Changing an antibody Fv against a bacterial RelE/ParE family toxin

The target is a type II toxin-antitoxin system RelE/ParE family toxin.

Target sequence: MHKYTVRIADSVVKKLSKLPTDVENKIVISIESLIHNPRPHGCKKLKARDGYRVRVGDYRIIYQIIDNILTVLVLDIGHRKDIYQ

Starting Fv, numbered sequentially along each chain: VH: EVQLQQSGAELVKPGASVKLSCTASGFTLDIILIHWVKQRPEQGLEWIGRILLRVGDTKYDPKFQGKATITADTSSNAAYLQLSSLTSEDTAVYFCARQGSALDYWGQGTLVTVSS VL: DIVLTQSPASLAVSLGQRATISCRASESLESDDITFLHWYQQKPGQPPKLLIYRASNLESGIPTRFSGSGSRTDFTLTINPVEADDVATYYCQQSLSDPNAFGGGTKLEIK

Computed backbone of the complex, before any changes:
């Protein structure tokens, strides 16, 4: 399997740094797993925007896959409650 | 190749301060969580705290607040551990370690010896 | 704070036999089907080396004679068969909550 480079938007890194430790670690685990499998079981293709999402507890990670350069772009993380705003 | 390179051994007097460095290279994930761990001679491992290099946010074991200050330089991918008001209890090897799922990469350790 | 209690403090095992090291947490280390318990090996003069992450996952490059098991509060590191290269101190670590914690260590010797 190919290894992907994972690039993370500045806004995502800032959000991540303010989360409780257990949530931070769960999200880091999920993001790091995308290096080896950018389309894990449970990922879903977004309907209204380009990209994919995966769930981590009450949080979602929004990302894009650029297969030809083996790159994943993490574009957003958010609590499911925040998505409606 | 993923590496964490730590600064060299320090011999310091009680009451002084010391600043240790840990430089990260070769990581494919651009979030870098660096932890600092203390090990006194022939003792176990004590977690000091951690920093997210890209933004500099820190978390500490409360027993090290006031003793340890963790900082970062994002341009050099370096984390720093400053120890203040040194006593003989601070004589130890200090490791930095990168966090993925667990602490999967460790620096070689920096010996700090506090001698009166 | 989460306390990790390792047992035994030291262990002497014959070459080729099974070694079993226990780590018990004061609180469950599970959250959302993830277990935040990890095992490390440390030889004298060296940094710790990751063996097992998230209770049971073998780190790349670690021999399959190392395995981890357990859930919630009770965890086991198993070395089978024990080889001379396994003389070291073994630590468990929790990463669920701050402050992170290490167990007190288990020293493995060959008898």

All structures and binding outcomes here are computed predictions, not measurements.

Q: Heavy-chain Lys59 forms a salt bridge with target Glu24 and hydrogen bonds to Thr21 and the Leu19 backbone, while light-chain Asp98 bonds to and lies against Thr21. What does heavy-chain K59Y + light-chain D98N do?

A: The mutant ranks lower than its parent, the starting sequence. Asn98 keeps the hydrogen bond, but Tyr59 finds no lasting partner. Losing the lysine's charge and bonds is a plausible cause, though the two changes are not separated.

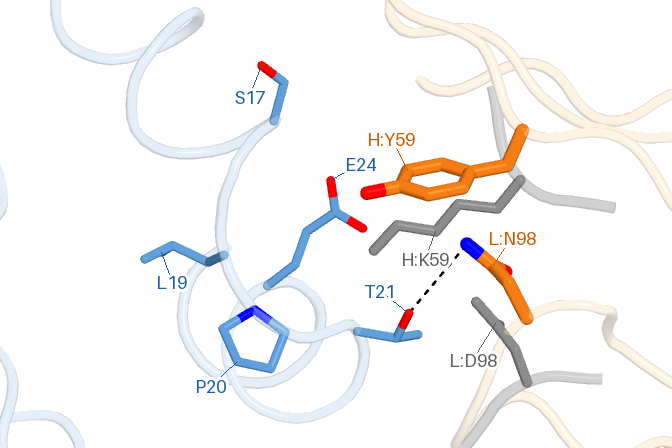
Heavy-chain K59Y + light-chain D98N near target Leu19, Thr21 and Glu24, with old side chains gray, new ones orange and target residues blue. In every panel, a dashed line is a polar contact in that particular model; a bond that most other predictions lack is treated as absent in the text.

Q: Heavy-chain Thr28 makes a backbone hydrogen bond with target Val6, and heavy-chain Leu33 grazes target Glu24 and Val28. How does T28P + L33I fare?

A: It is predicted to improve binding and becomes the parent sequence. Pro28 keeps the backbone bond and rests against target Ile35, while Ile33 remains marginal. Heavy-chain Asp30 also gains a backbone bond to Val6. Proline may steady the loop beside this target strand, but either change could be responsible.

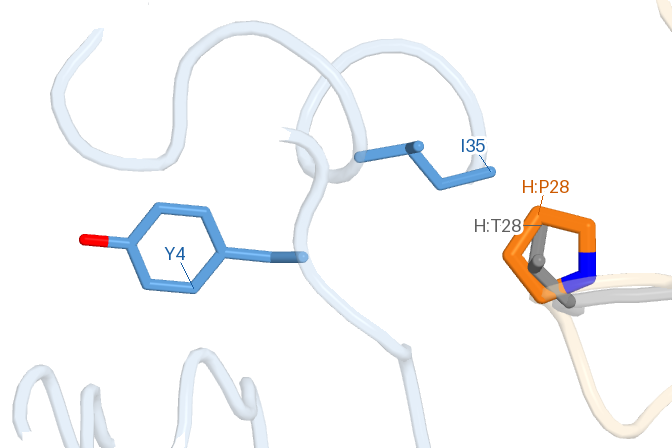
Heavy-chain T28P with target Tyr4 and Ile35.

Q: Heavy-chain Ile31 sits against target Ile8 and Val13. What happens with I31L?

A: This is a predicted gain, and it is carried forward. Leu31 retains those contacts and reaches target Leu16. Leucine branches farther from the backbone than isoleucine, which probably suits this hydrophobic patch.

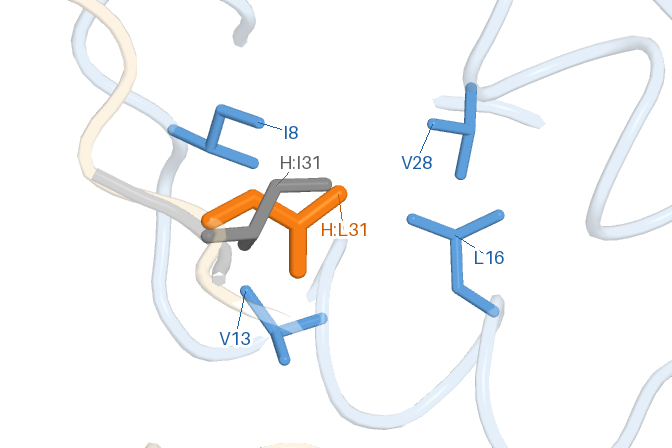
Heavy-chain I31L among target Ile8, Val13, Leu16 and Val28.

Q: Heavy-chain Asp30 lies along target Arg7 and hydrogen bonds to the backbones of Val6 and Ile8. What is the effect of D30N?

A: The ranking is about level, so the parent sequence stays. Asn30 makes the same contacts, suggesting that hydrogen bonding matters more here than negative charge.

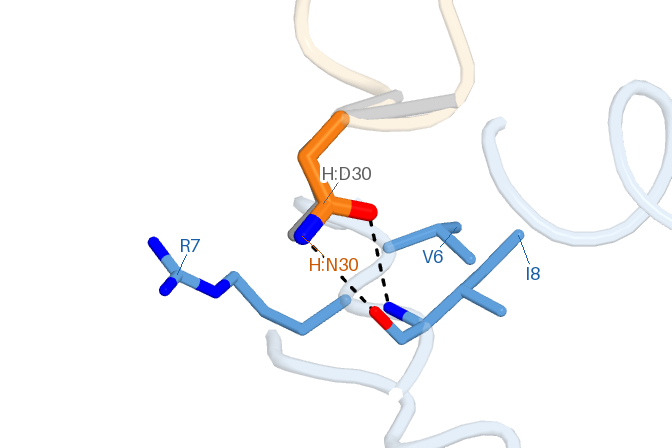
Heavy-chain D30N beside target Val6, Arg7 and Ile8.

Q: Light-chain Ser95 bonds through its backbone to target Asn25. How does S95A compare?

A: It is essentially tied with the parent sequence and is not kept. Ala95 makes the same bond, which needs no side-chain hydroxyl.

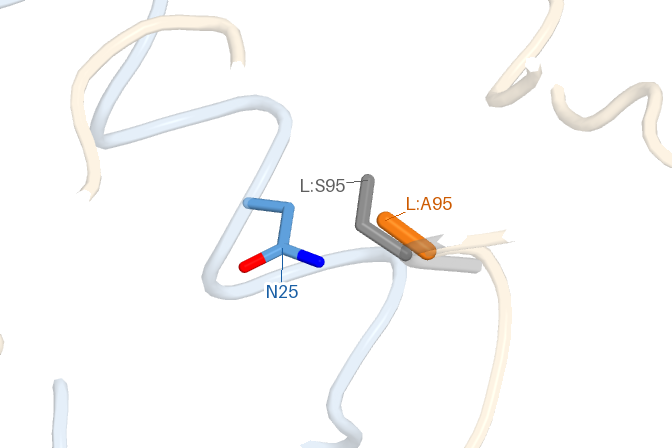
Light-chain S95A with target Asn25.

Q: Heavy-chain Arg54 forms a salt bridge with target Asp10, bonds to the Ile8 backbone and touches Val13. What follows from R54D?

A: Predicted binding hardly moves, and Arg54 stays. Asp54 loses those interactions and puts a negative charge near Asp10. New packing by heavy-chain Ile33, Leu52 and Val55 may compensate, so the salt bridge appears dispensable.

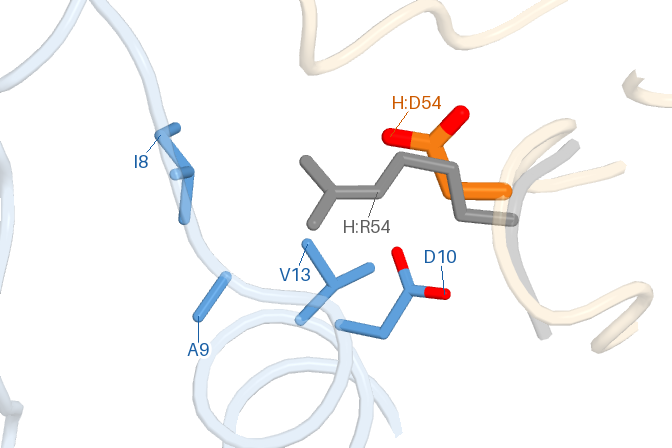
Heavy-chain R54D near target Ile8, Ala9, Asp10 and Val13.

Q: Heavy-chain Pro28 contacts target Val6 and Ile35, and light-chain Phe36 rests on target Asn25, Lys26 and Ile29. What does heavy-chain P28I + light-chain F36W do?

A: The pair is predicted to destabilize the complex and is dropped. Trp36 touches the same residues as phenylalanine, but Ile28 loses the Val6 backbone bond, and heavy-chain Asp30 lets go of Arg7 and Ile8. The loop's poorer fit along the strand is a likely reason, though tryptophan may contribute.

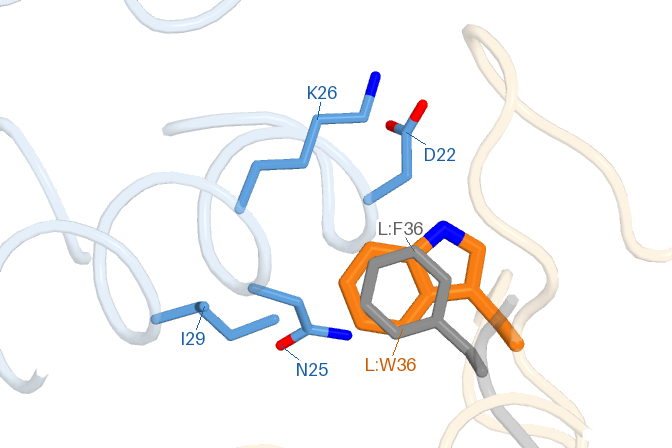
Light-chain F36W with target Asp22, Asn25, Lys26 and Ile29.

Q: Heavy-chain Arg50 forms a salt bridge with target Glu24, and heavy-chain Gly100 only brushes target Val28 and Glu32. How does R50G + G100R rank?

A: It ranks far lower, and the parent sequence stands. Arg100 gains a salt bridge with Glu32, but Gly50 has no steady contact, and heavy-chain Pro28 and Asp30 both lose their backbone bonds to Val6. The new bulk may displace the first heavy-chain loop, and removing Arg50 could add to the cost.

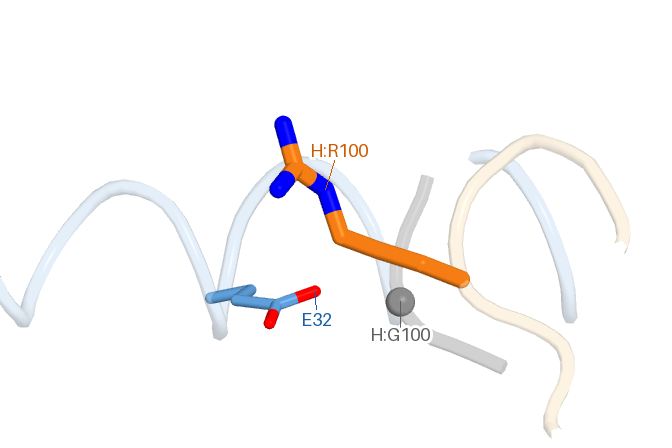
Heavy-chain G100R beside target Glu32.

Q: Heavy-chain Leu29 packs against target Val6, Ile8 and Ile31, while heavy-chain Arg54 engages target Ile8, Asp10 and Val13. What comes of L29T + R54K?

A: The mutant is superior by the score and becomes the parent sequence. Thr29 makes only slight contact, but heavy-chain Leu31 now reaches target Ile31. Lys54 keeps the Asp10 salt bridge and lies along Ile8, Ala9 and Val13. The heavy-chain loops may settle better as a whole, and neither change can be credited alone.

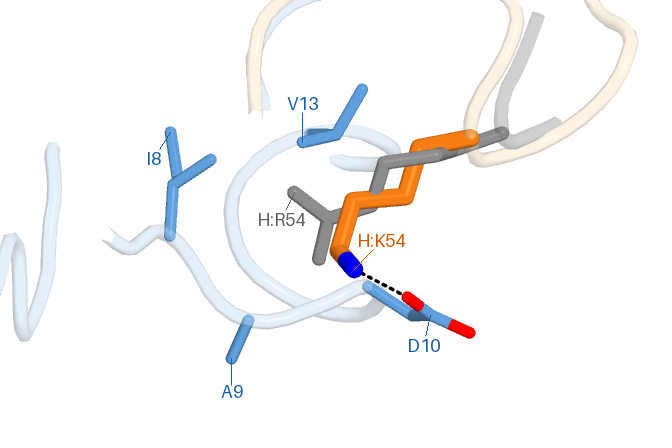
Heavy-chain R54K with target Ile8, Ala9, Asp10 and Val13.

Q: Heavy-chain Arg50 pairs with target Glu24, and light-chain Asp32 packs against and pairs with target Lys26. What about heavy-chain R50N + light-chain D32Y?

A: The result is roughly even, and neither change is kept. Both salt bridges disappear, but Tyr32 spreads over target Val23, Lys26 and Gly57, and heavy-chain Asp57 gains a salt bridge with target Lys14. These contacts may offset the losses. The result also suggests that losing Arg50's bridge does not by itself explain the large drop with R50G + G100R.

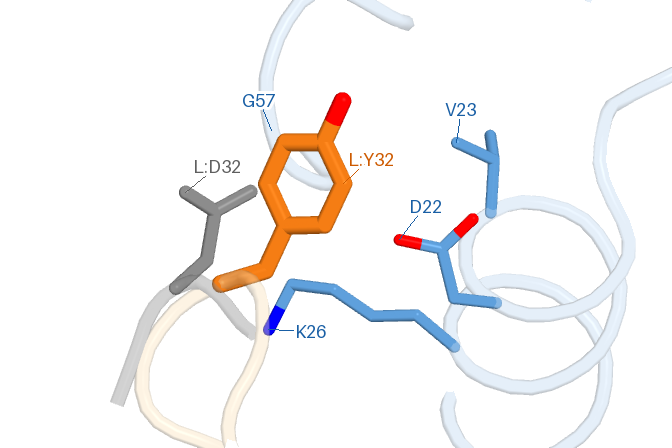
Light-chain D32Y near target Asp22, Val23, Lys26 and Gly57.

Q: Light-chain Ser31 hydrogen bonds to target Asp22 and Lys26. How does S31N do?

A: There is no clear predicted difference, so Ser31 remains. Asn31 preserves the bonds and adds packing against Lys26. Either small polar residue seems adequate.

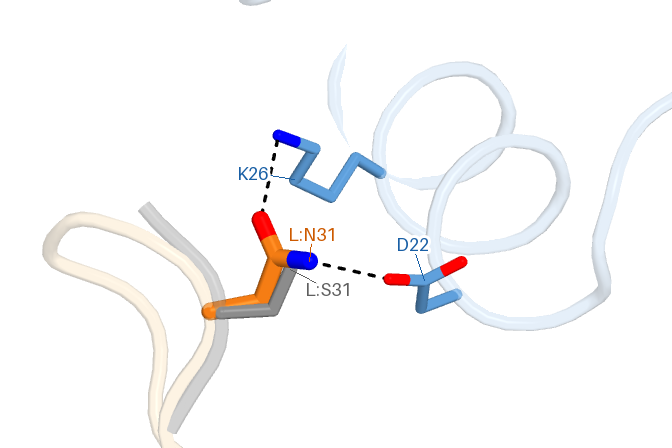
Light-chain S31N with target Asp22 and Lys26.

Q: Heavy-chain Arg98 forms a salt bridge with target Glu32, and light-chain Ile34 leans on target Lys26. What is the effect of heavy-chain R98G + light-chain I34S?

A: It is a predicted loss and is set aside. Gly98 has no steady partner, Ser34 scarcely reaches Lys26, and light-chain Phe36 loses target Ile29. The missing charge pair, the thinner packing or both could account for it.

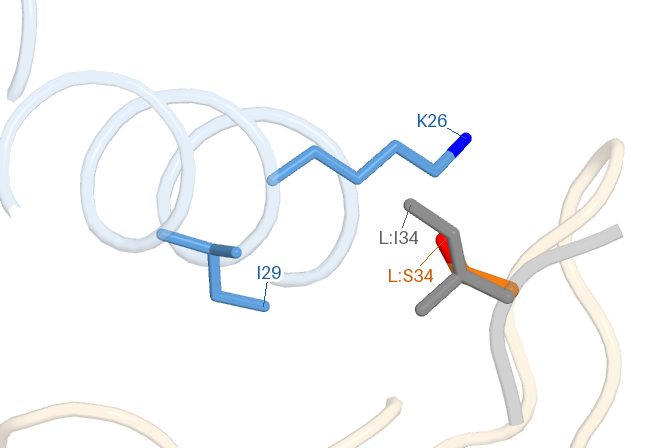
Light-chain I34S near target Lys26 and Ile29.

Q: Heavy-chain Leu31 nestles against target Val13, Leu16 and Ile31, and light-chain Arg54 touches target Ile29. How does heavy-chain L31A + light-chain R54I compare?

A: It is far inferior by the score, leaving the parent sequence in place. Ile54 still touches Ile29, whereas Ala31 loses steady contact with the target. Emptying the hydrophobic patch is the likelier cause, consistent with the I31L result, although the pair does not isolate it.

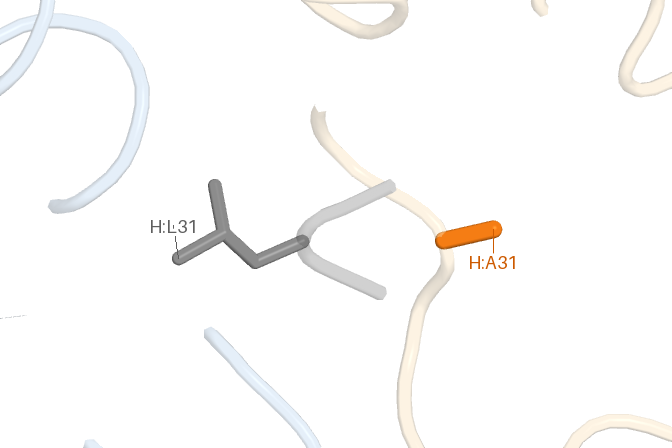
Heavy-chain L31A, with the old binder laid onto the new pose and no target residue close enough to be drawn.

Q: Heavy-chain Pro28 touches target Lys3 and Ile35 and shares a backbone bond with Val6. What does P28A do?

A: It ranks about the same, and Pro28 is retained. Ala28 keeps the Val6 bond and the Ile35 contact, so proline's rigidity seems unnecessary. A compact side chain may be enough, since these two reach Ile35 with the backbone bond intact, whereas threonine keeps only the bond and isoleucine holds neither.

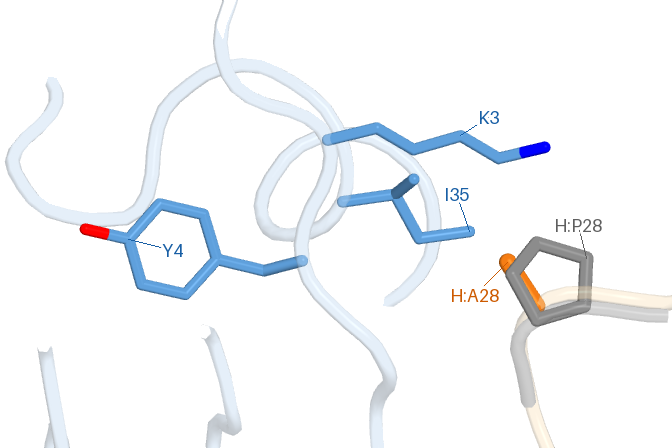
Heavy-chain P28A with target Lys3, Tyr4 and Ile35.

Q: Heavy-chain Lys54 lies across target Ile8, Ala9 and Val13 and pairs with Asp10, while heavy-chain Gly100 has little contact. What happens with K54H + G100W?

A: The mutant is predicted to impair binding and is not adopted. His54 only grazes Asp10. Trp100 covers target Val28, Ile31, Glu32 and Ile35, but heavy-chain Arg98 loses its Glu32 salt bridge and Pro28 loses Ile35. Since position 54 tolerated aspartate earlier, crowding by tryptophan is a reasonable suspect, though unproven.

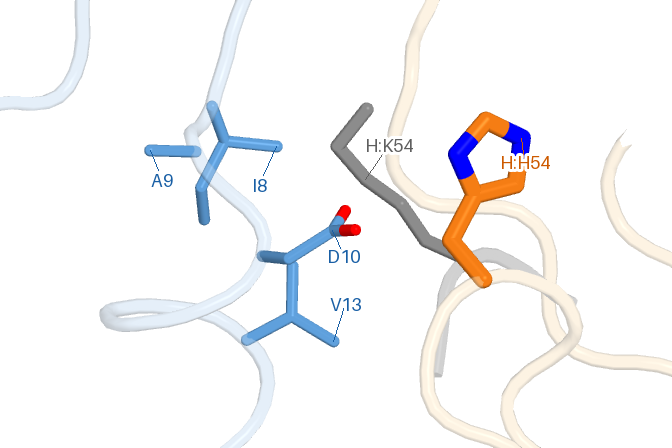
Heavy-chain K54H near target Ile8, Ala9, Asp10 and Val13.

The best design carries heavy-chain T28P + L29T + I31L + L33I + R54K and the original light chain. It ranks far higher than the start, and its interface is predicted with confidence.

Final sequence: VH: EVQLQQSGAELVKPGASVKLSCTASGFPTDLIIIHWVKQRPEQGLEWIGRILLKVGDTKYDPKFQGKATITADTSSNAAYLQLSSLTSEDTAVYFCARQGSALDYWGQGTLVTVSS VL: DIVLTQSPASLAVSLGQRATISCRASESLESDDITFLHWYQQKPGQPPKLLIYRASNLESGIPTRFSGSGSRTDFTLTINPVEADDVATYYCQQSLSDPNAFGGGTKLEIK

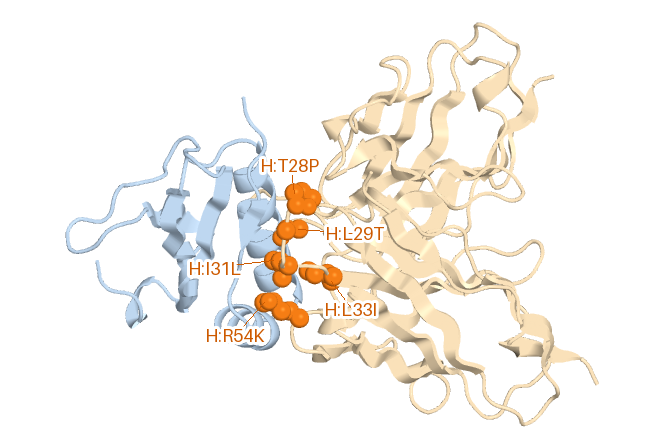
The final complex, with the target pale blue, the binder pale orange and side chains that differ from the start as orange spheres.

The predictions favor leucine at heavy-chain 31, filling the patch formed by target Val13, Leu16 and Ile31. Nearby, they favor a compact residue at heavy-chain 28 and aspartate or asparagine at 30, with both backbones bonded to target Val6. Heavy-chain Lys54 suits the surface around Asp10, though a positive charge there appears optional.

Along the target helix, the favored design places heavy-chain Lys59 at Glu24, heavy-chain Arg98 at Glu32, and hydrophobic light-chain Ile34 and Phe36 against Lys26, with Phe36 also covering Asn25 and Ile29. Support for these comes only from paired changes. Light-chain 31 accepts serine or asparagine, and light-chain 95 serine or alanine.

The predictions argue against shrinking heavy-chain 31, disturbing the backbone bonds to Val6, or putting a large side chain in place of heavy-chain Gly100. Both mutants with bulk at that position rank lower despite their new contacts, though each also carries a second change.